Engineer: What is the target?

Analyst: A hemerythrin-like domain-containing protein from the Telluria group, possibly just one domain of it. The site is a largely helical surface, and the binder is a nanobody.

Engineer: The target sequence is: METRKRHAALFDALTRLTHVPDAHVAKGLLELTEAIEFEFRLADERMEAAGCPGLHAQREWRARMLGALHRAAPSATSGNMRDIRHMVAMLPYWLYDHFSTIEAVLPANHPACPATVWH

The starting nanobody, numbered sequentially rather than by an antibody scheme, is: QVQLQESGGGLVQPGGSLRLSCTASESILSLATVGWYRQISGKERELVARIIILLDITDYSDSVKGRFTITRDNTKNTVYLQMNSLKRGDTAVYYCNARKPYDGGLVDIWGQGTQVTVSS

This is the structural model for those sequences.
């Protein structure tokens, strides 16, 4: 499945961003934001196609996350680097949690679609 | 070893309000998410409301959206759940949850729970 491969590449890139020099953080964050947006669009399409409940709330959450990331990139160039570094360090955990929730809702490994049956 | 202490549960009439508090033993800024789950008798524990503190991003279940509000006070390391327009179906044990980064993953941390009863 290509999703696992793309997600692995995304998380590897997130890890690398935590180690780049300050001068490169803003550009790296912008590039990762574009990759995150692509993955969010695929998640929206998958959930819509499956008819899973909670799609609307998930779309709203993803939109707010993208908004926060787009606002952060200019801050990295304005010298508020401590807050940007804190956000970048937490970003892999927020995304991992989000994608894990989607996998629990989307896969039909069990007869029911809601994540509560899976767990 | 983060610890969560809930308070504010109790008995209330339909249409009433309650405010739950969850205080963490360390900075809530170090937690990936903080939120509230509930367990209605005979059912699985379900998400009620959740917040990413650093980004002020909130997430609500459909059943409580518009009636419940999650907020925070970073100086007190406390997250609140304001519950308005309570219904009998809101009767449950409410648990505070935090998800904390731990050695390459996330660990769920749970409070002991607080009973909310909406009586006729």
């Amino acid at each position: 499945m290509e999703t696992r491969k793309r997600h692995a590449a995304l998380f590897d890139a997130l890890t690398r961003l935590t180690h780049v020099p300050d001068a490169h953080v803003a550009k790296g964050l912008l590039e990762l934001t574009e990759a995150i947006e692509f993955e969010f669009r695929l998640a929206d399409e998958r959930m819509e196609a499956a008819g899973c409940p909670g799609l609307h709330a998930q779309r709203e959450w993803r939109a707010r996350m993208l908004g926060a990331l787009h606002r952060a990139a200019p801050s990295a160039t304005s010298g508020n680097m401590r807050d940007i570094r804190h956000m970048v360090a937490m970003l892999p955990y927020w995304l991992y949690d989000h994608f894990s929730t989607i996998e629990a809702v989307l896969p039909a490994n069990h007869p029911a679609c809601p994540a509560t049956v899976w767990h | 070893q983060v610890q969560l202490q809930e308070s504010g549960g109790g008995l209330v009439q339909p249409g009433g309000s309650l405010r739950l508090s969850c205080t963490a033993s360390e900075s809530i800024l170090s937690l990936a998410t903080v939120g509230w789950y509930r367990q209605i008798s005979g059912k699985e524990r379900e998400l009620v409301a959740r917040i990413i503190i650093l980004l002020d991003i909130t997430d609500y279940s459909d059943s409580v959206k518009g009636r419940f509000t999650i907020t925070r006070d970073n100086t007190k390391n406390t997250v609140y759940l304001q519950m308005n327009s309570l219904k009998r179906g809101d009767t449950a044990v409410y648990y505070c949850n935090a998800r904390k980064p731990y050695d390459g993953g996330l660990v769920d941390i749970w409070g002991q729970g607080t009973q909310v009863t909406v009586s006729s």

How do they meet?

Analyst: Every structure and outcome here is computed, and none is measured. The binder's CDR2 covers a hydrophobic patch around target W61, M65, M87 and W94, while CDR3 lies against M90, Y93 and D97. Binder R50 and R99 both form salt bridges with that aspartate. Each round is compared with the incumbent, the best design so far.

Engineer: The first swap is L106I in CDR3, where the leucine packs against target Y93 and D97. Would the complex be more or less stable?

Analyst: Less stable, by prediction, so the starting design stays. The pose shifts, and I106 keeps Y93 but loses D97, although binder L47 picks up target W118. Branching closer to the backbone may cost the reach needed to cover both residues.

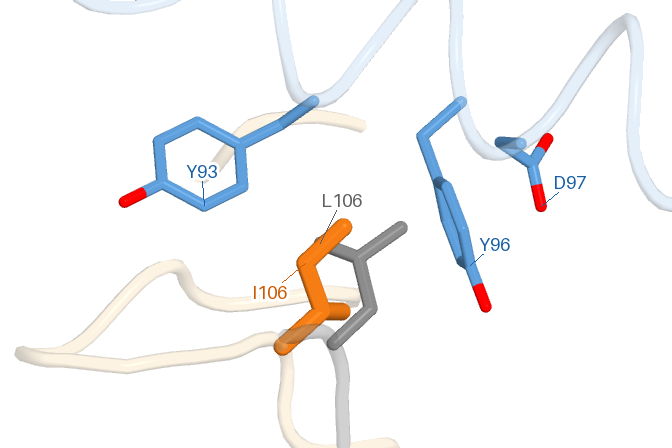
L106I beside target Y93, Y96 and D97, with the old side chain gray, the new one orange and target residues blue. Only one of the repeated predictions is pictured each time, with dashes for its possible hydrogen bonds; the description keeps to bonds found in a majority of the models.

Engineer: Next door, binder G105 only grazes target Y93. Any binding benefit from G105T?

Analyst: Yes, a predicted benefit, and this becomes the incumbent. Threonine also just grazes Y93, so the contacts don't explain it. Replacing a flexible glycine might steady CDR3.

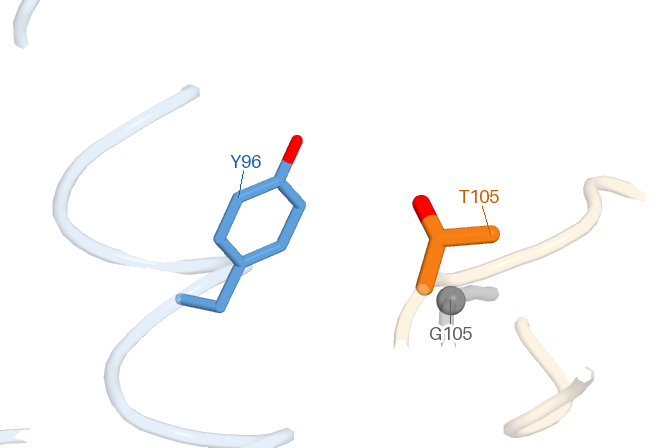
G105T with target Y96.

Engineer: Now I52M and T58W in CDR2, together with L106I. I52 rests on target W61 and W94, T58 hydrogen-bonds to R64, partly through backbone, and L106 covers Y93 and D97. Is this a gain-of-binding variant?

Analyst: No, it is predicted to lose binding heavily and is dropped. No reliable pose emerges. L106I is already unfavorable alone, and the larger CDR2 side chains may crowd the interface, but their shares can't be separated.

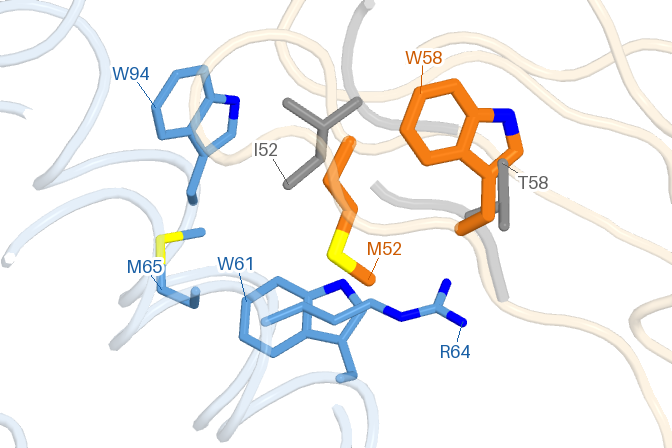
I52M and T58W overlaid on the earlier pose, with target W61, R64, M65 and W94.

Engineer: Take I57A, T58I and P101L. In CDR2, I57 contacts target W61, R64 and M65, and T58 bonds to R64. In CDR3, P101 sits on M90 and Y93. Would this keep, gain or lose binding?

Analyst: Likely to lose a great deal, so the incumbent stands. The binder has no dependable placement. Trimming I57, removing a hydroxyl and releasing the proline's backbone constraint could each contribute.

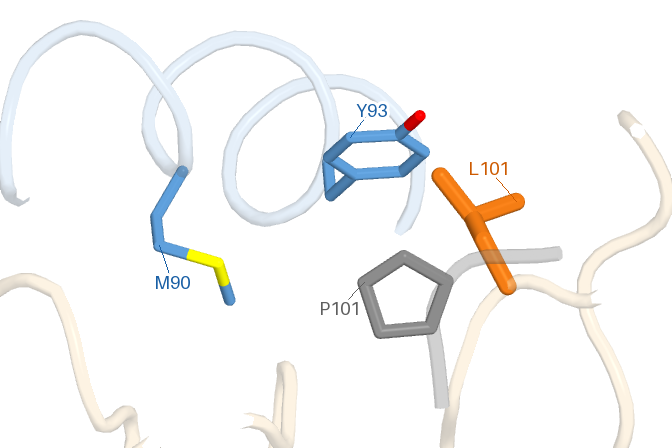
P101L overlaid on the earlier pose, with target M90 and Y93.

Engineer: L55 in CDR2 touches target M65, A68, M87 and W94. What does L55A do to the stability of the complex?

Analyst: The modelled complex is far less stable, and the leucine stays. The pose becomes uncertain. Leucine probably plugs the space among those hydrophobic residues, which alanine's single methyl cannot fill.

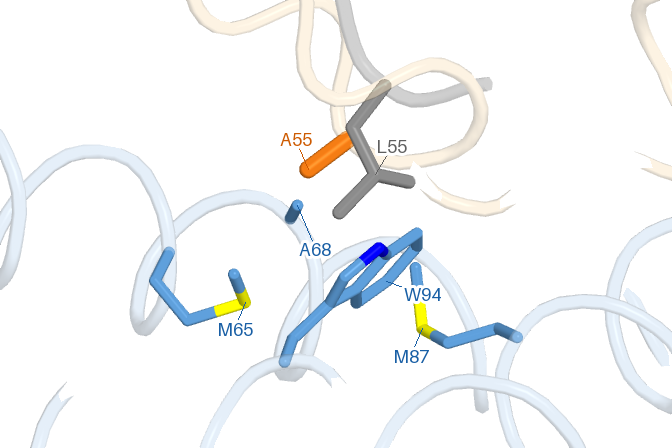
L55A with target M65, A68, M87 and W94.

Engineer: Back to binder I52, against target W61 and W94. Does I52F alone bring any benefit?

Analyst: None. It's a severe predicted liability and is discarded, with no convincing pose to inspect. An aromatic ring might seem a natural partner for two tryptophans, but the space is probably too tight for it.

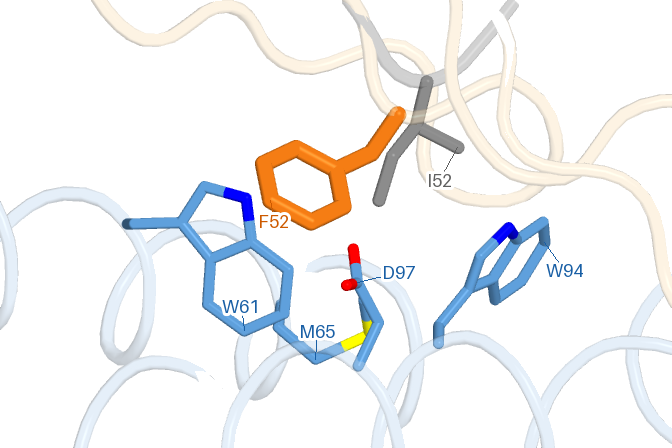
I52F overlaid on the earlier pose, with target W61, M65, W94 and D97.

Engineer: Next come I57A, T58S and G104S. I57 lies on target W61, R64 and M65, T58 bonds to R64, and G104 in CDR3 brushes Y93. Should I count this as a gain in binding?

Analyst: No, predicted binding falls, and the incumbent holds. The binder adopts a different pose: A57 packs against target F38, S58 skims it, and S104 lightly touches A26, L30, A73 and P74. Smaller CDR2 side chains may loosen the hold on the original site, though no swap is isolated.

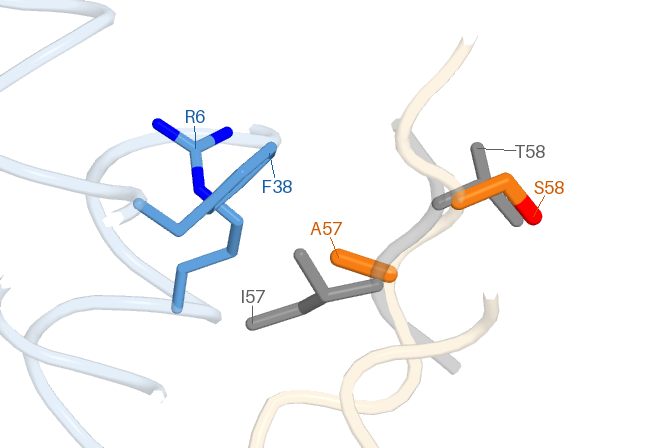
I57A and T58S with target R6 and F38, the old binder overlaid on the new pose.

Engineer: Binder P101 rests on target M90 and Y93. With P101F alone, is binding kept, gained or lost?

Analyst: Likely lost, by a wide margin, so proline remains. No trustworthy pose is found. Proline's compact ring may both fit this surface and shape CDR3, and phenylalanine would preserve neither role.

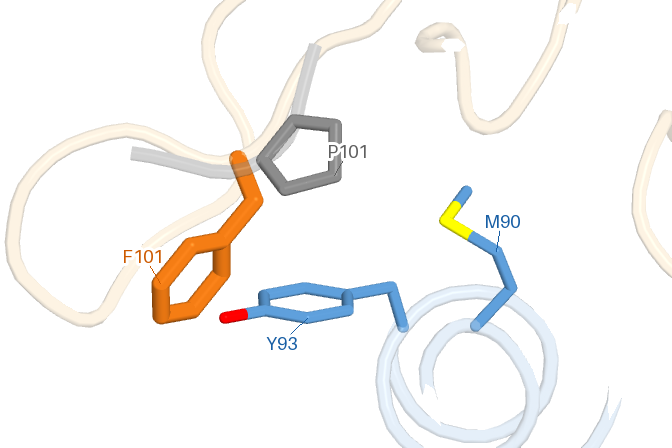
P101F overlaid on the earlier pose, with target M90 and Y93.

Engineer: Suppose I52L, P101A and L106Y go in together. The old residues contact the target's tryptophan pair, M90 with Y93, and Y93 with D97, respectively. More stable or less?

Analyst: Much less stable in the prediction, and none is kept. The binder's position is unresolved. Three packing residues change shape at once, so no single one takes the blame, though the result fits a need for proline at 101.

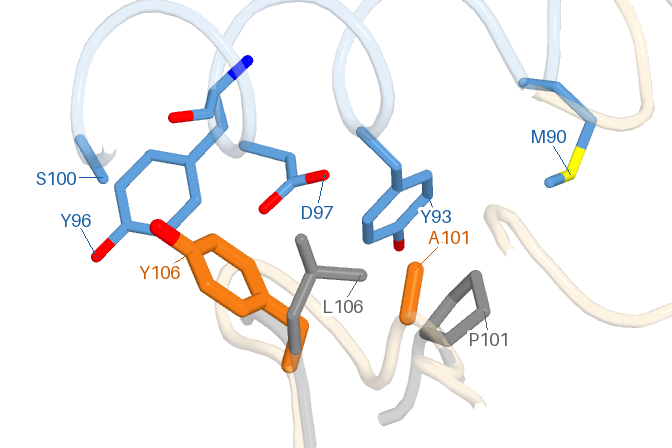
L106Y and P101A overlaid on the earlier pose, with target M90, Y93, Y96, D97 and S100.

Engineer: T33 in CDR1 has no consistent contact with the target. Any benefit from T33I?

Analyst: Yes, a large predicted benefit, making this the new incumbent. I33 now packs against target D97. Isoleucine keeps threonine's branching but reaches farther, plausibly filling a gap. It may also shield the salt bridges to D97 from water, which would tend to strengthen them.

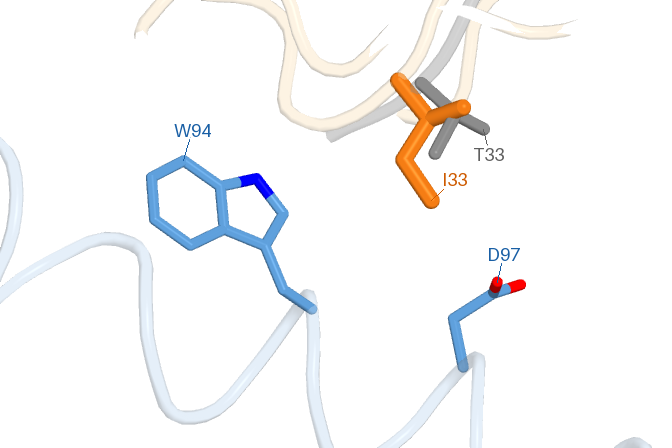
T33I with target W94 and D97.

Engineer: Now L31F, I52T and L54Q. L31 in CDR1 grazes target M90, I52 sits on W61 and W94, and L54 in CDR2 contacts H86, M87 and W94. Is that a gain-of-binding variant?

Analyst: Yes, it gains predicted binding, and all three swaps carry forward. F31 still only grazes M90. T52 hydrogen-bonds to W61 while packing on W94. Q54 retains the leucine's contacts and adds hydrogen bonds to H86 and the backbone of D83. Elsewhere, binder L106 gains target Y96, binder L55 loses M87, and the salt bridge from binder K65 to target E60 disappears.

Polar groups probably suit this patch where they find partners. Threonine is also compact and branched like isoleucine, unlike the other replacements at 52. Still, the credit belongs to the set.

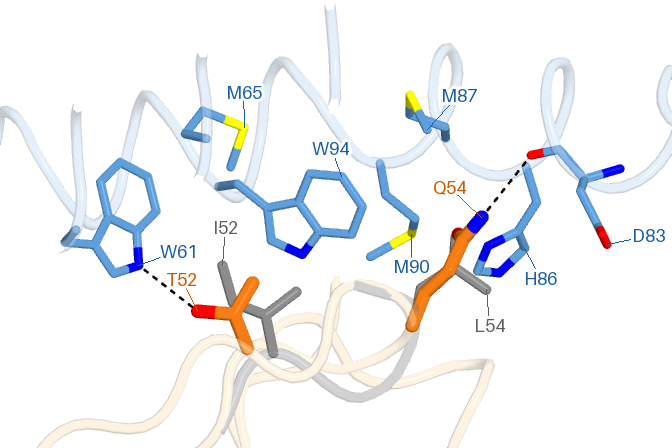
L54Q and I52T with target W61, M65, D83, H86, M87, M90 and W94.

Engineer: Given that light touch between binder F31 and target M90, would F31R keep, gain or lose binding?

Analyst: Likely to lose it badly, so phenylalanine stays. No firm pose remains. So slight a contact hardly explains that. A charge may be unwelcome beside methionine, or a hydrophobic residue here, leucine or phenylalanine, may support CDR1 itself.

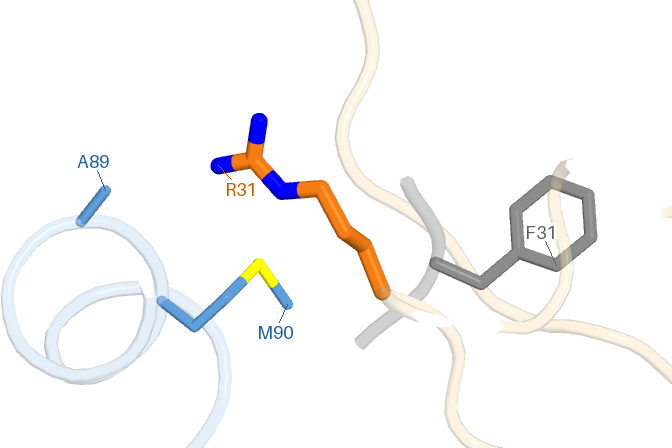
F31R with target A89 and M90.

Engineer: R50 in CDR2 forms a salt bridge with target D97. How stable is the complex with R50I?

Analyst: Far less stable as computed, and arginine is retained. The variant has no credible pose. Isoleucine cannot pair with the carboxylate, and binder R99 apparently cannot compensate.

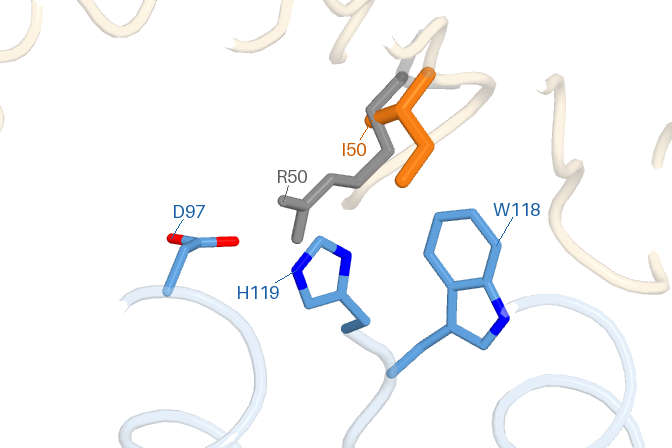
R50I with target D97, W118 and H119.

Engineer: Binder G104 makes only glancing contact with target Y93. Does G104I offer any benefit?

Analyst: No predicted benefit, no harm, and the incumbent is unchanged. I104 still only skims Y93, though binder D103 gains a backbone hydrogen bond to it. The added bulk probably finds little to pack against.

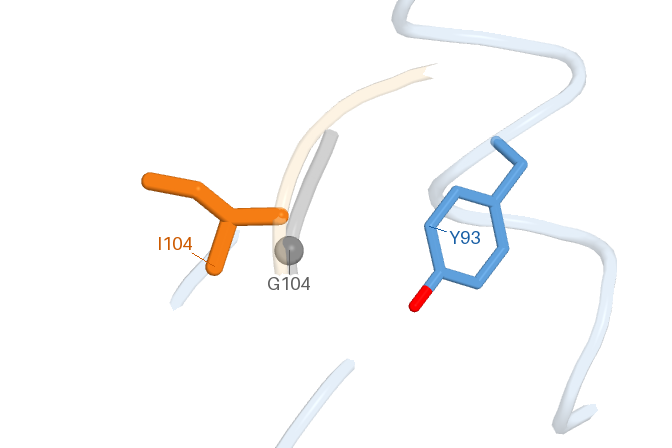
G104I with target Y93.

Engineer: Consider D56E, T58Y and R99P. D56 in CDR2 has a backbone hydrogen bond with target R64, T58 now just brushes R64, and R99 in CDR3 pairs with D97. Does this gain binding?

Analyst: No, it loses predicted binding sharply and is set aside. Neither E56 nor P99 holds a lasting contact, Y58 merely brushes R64, and binder I57 loses target M65. The missing salt bridge is a plausible cause, but proline could also distort CDR3, and the CDR2 swaps may contribute.

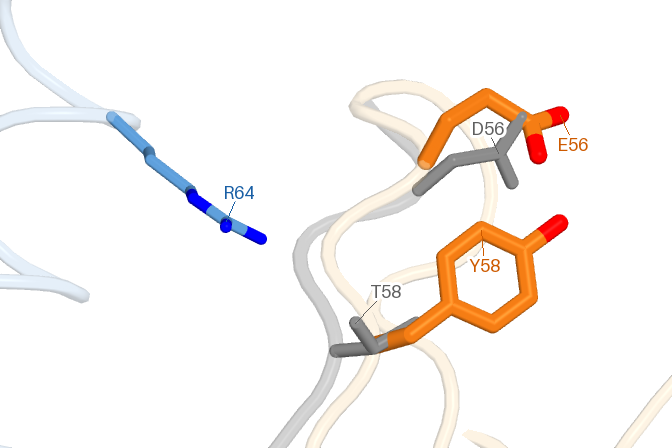
T58Y and D56E with target R64.

Engineer: L29 in CDR1 makes a backbone hydrogen bond with target H86. Is L29I expected to keep, gain or lose binding?

Analyst: Likely to keep it, so the incumbent stays. I29 preserves the bond and adds packing on H86, with no clear payoff. A bond made through the backbone can plausibly tolerate a similar side chain.

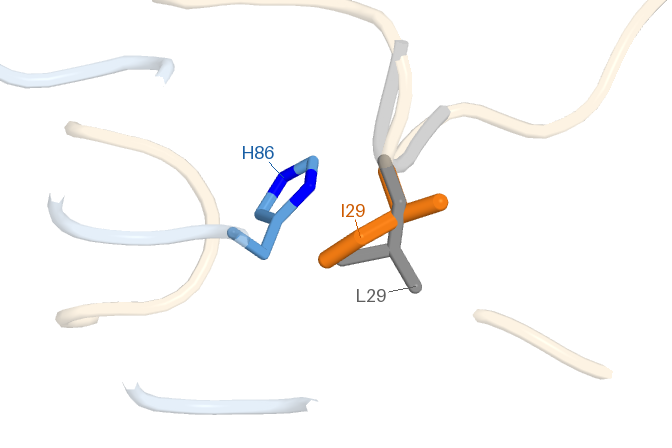
L29I with target H86.

Engineer: Which design comes out best overall?

Analyst: The one carrying L31F, T33I, I52T, L54Q and G105T. It is predicted to bind far better than the start, with a confidently modelled interface.

Its sequence is: QVQLQESGGGLVQPGGSLRLSCTASESILSFAIVGWYRQISGKERELVARITIQLDITDYSDSVKGRFTITRDNTKNTVYLQMNSLKRGDTAVYYCNARKPYDGTLVDIWGQGTQVTVSS

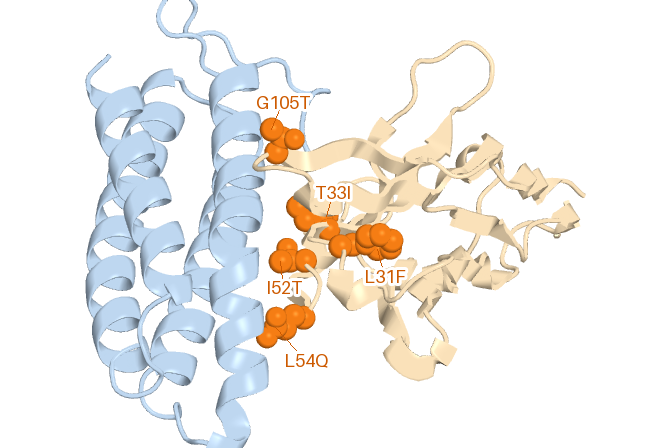
The whole final complex, with the target pale blue, the binder pale orange and side chains that differ from the start as orange spheres.

Engineer: So what does this target want from a binder?

Analyst: The predictions favor surrounding target D97 with binder arginines at 50 and 99 and isoleucine at 33. The evidence is clearest for R50 and I33, each changed alone.

On the hydrophobic patch, they favor leucine at binder 55, against target M65, A68 and W94, and probably isoleucine at 57. Position 52 suits a compact, branched residue. Threonine there and glutamine at 54 combine packing with hydrogen bonds to target W61, H86 and D83, though they are favored only as a set with F31. Binder L29 and A32 add backbone bonds to H86 and W94.

Around target Y93, they favor binder proline at 101, leucine at 106 and threonine over glycine at 105. Positions 29 and 104 accept isoleucine without gain.

They argue against shrinking L55, putting a bulky ring at 52 or 101, placing arginine at 31, or giving up a salt bridge to target D97.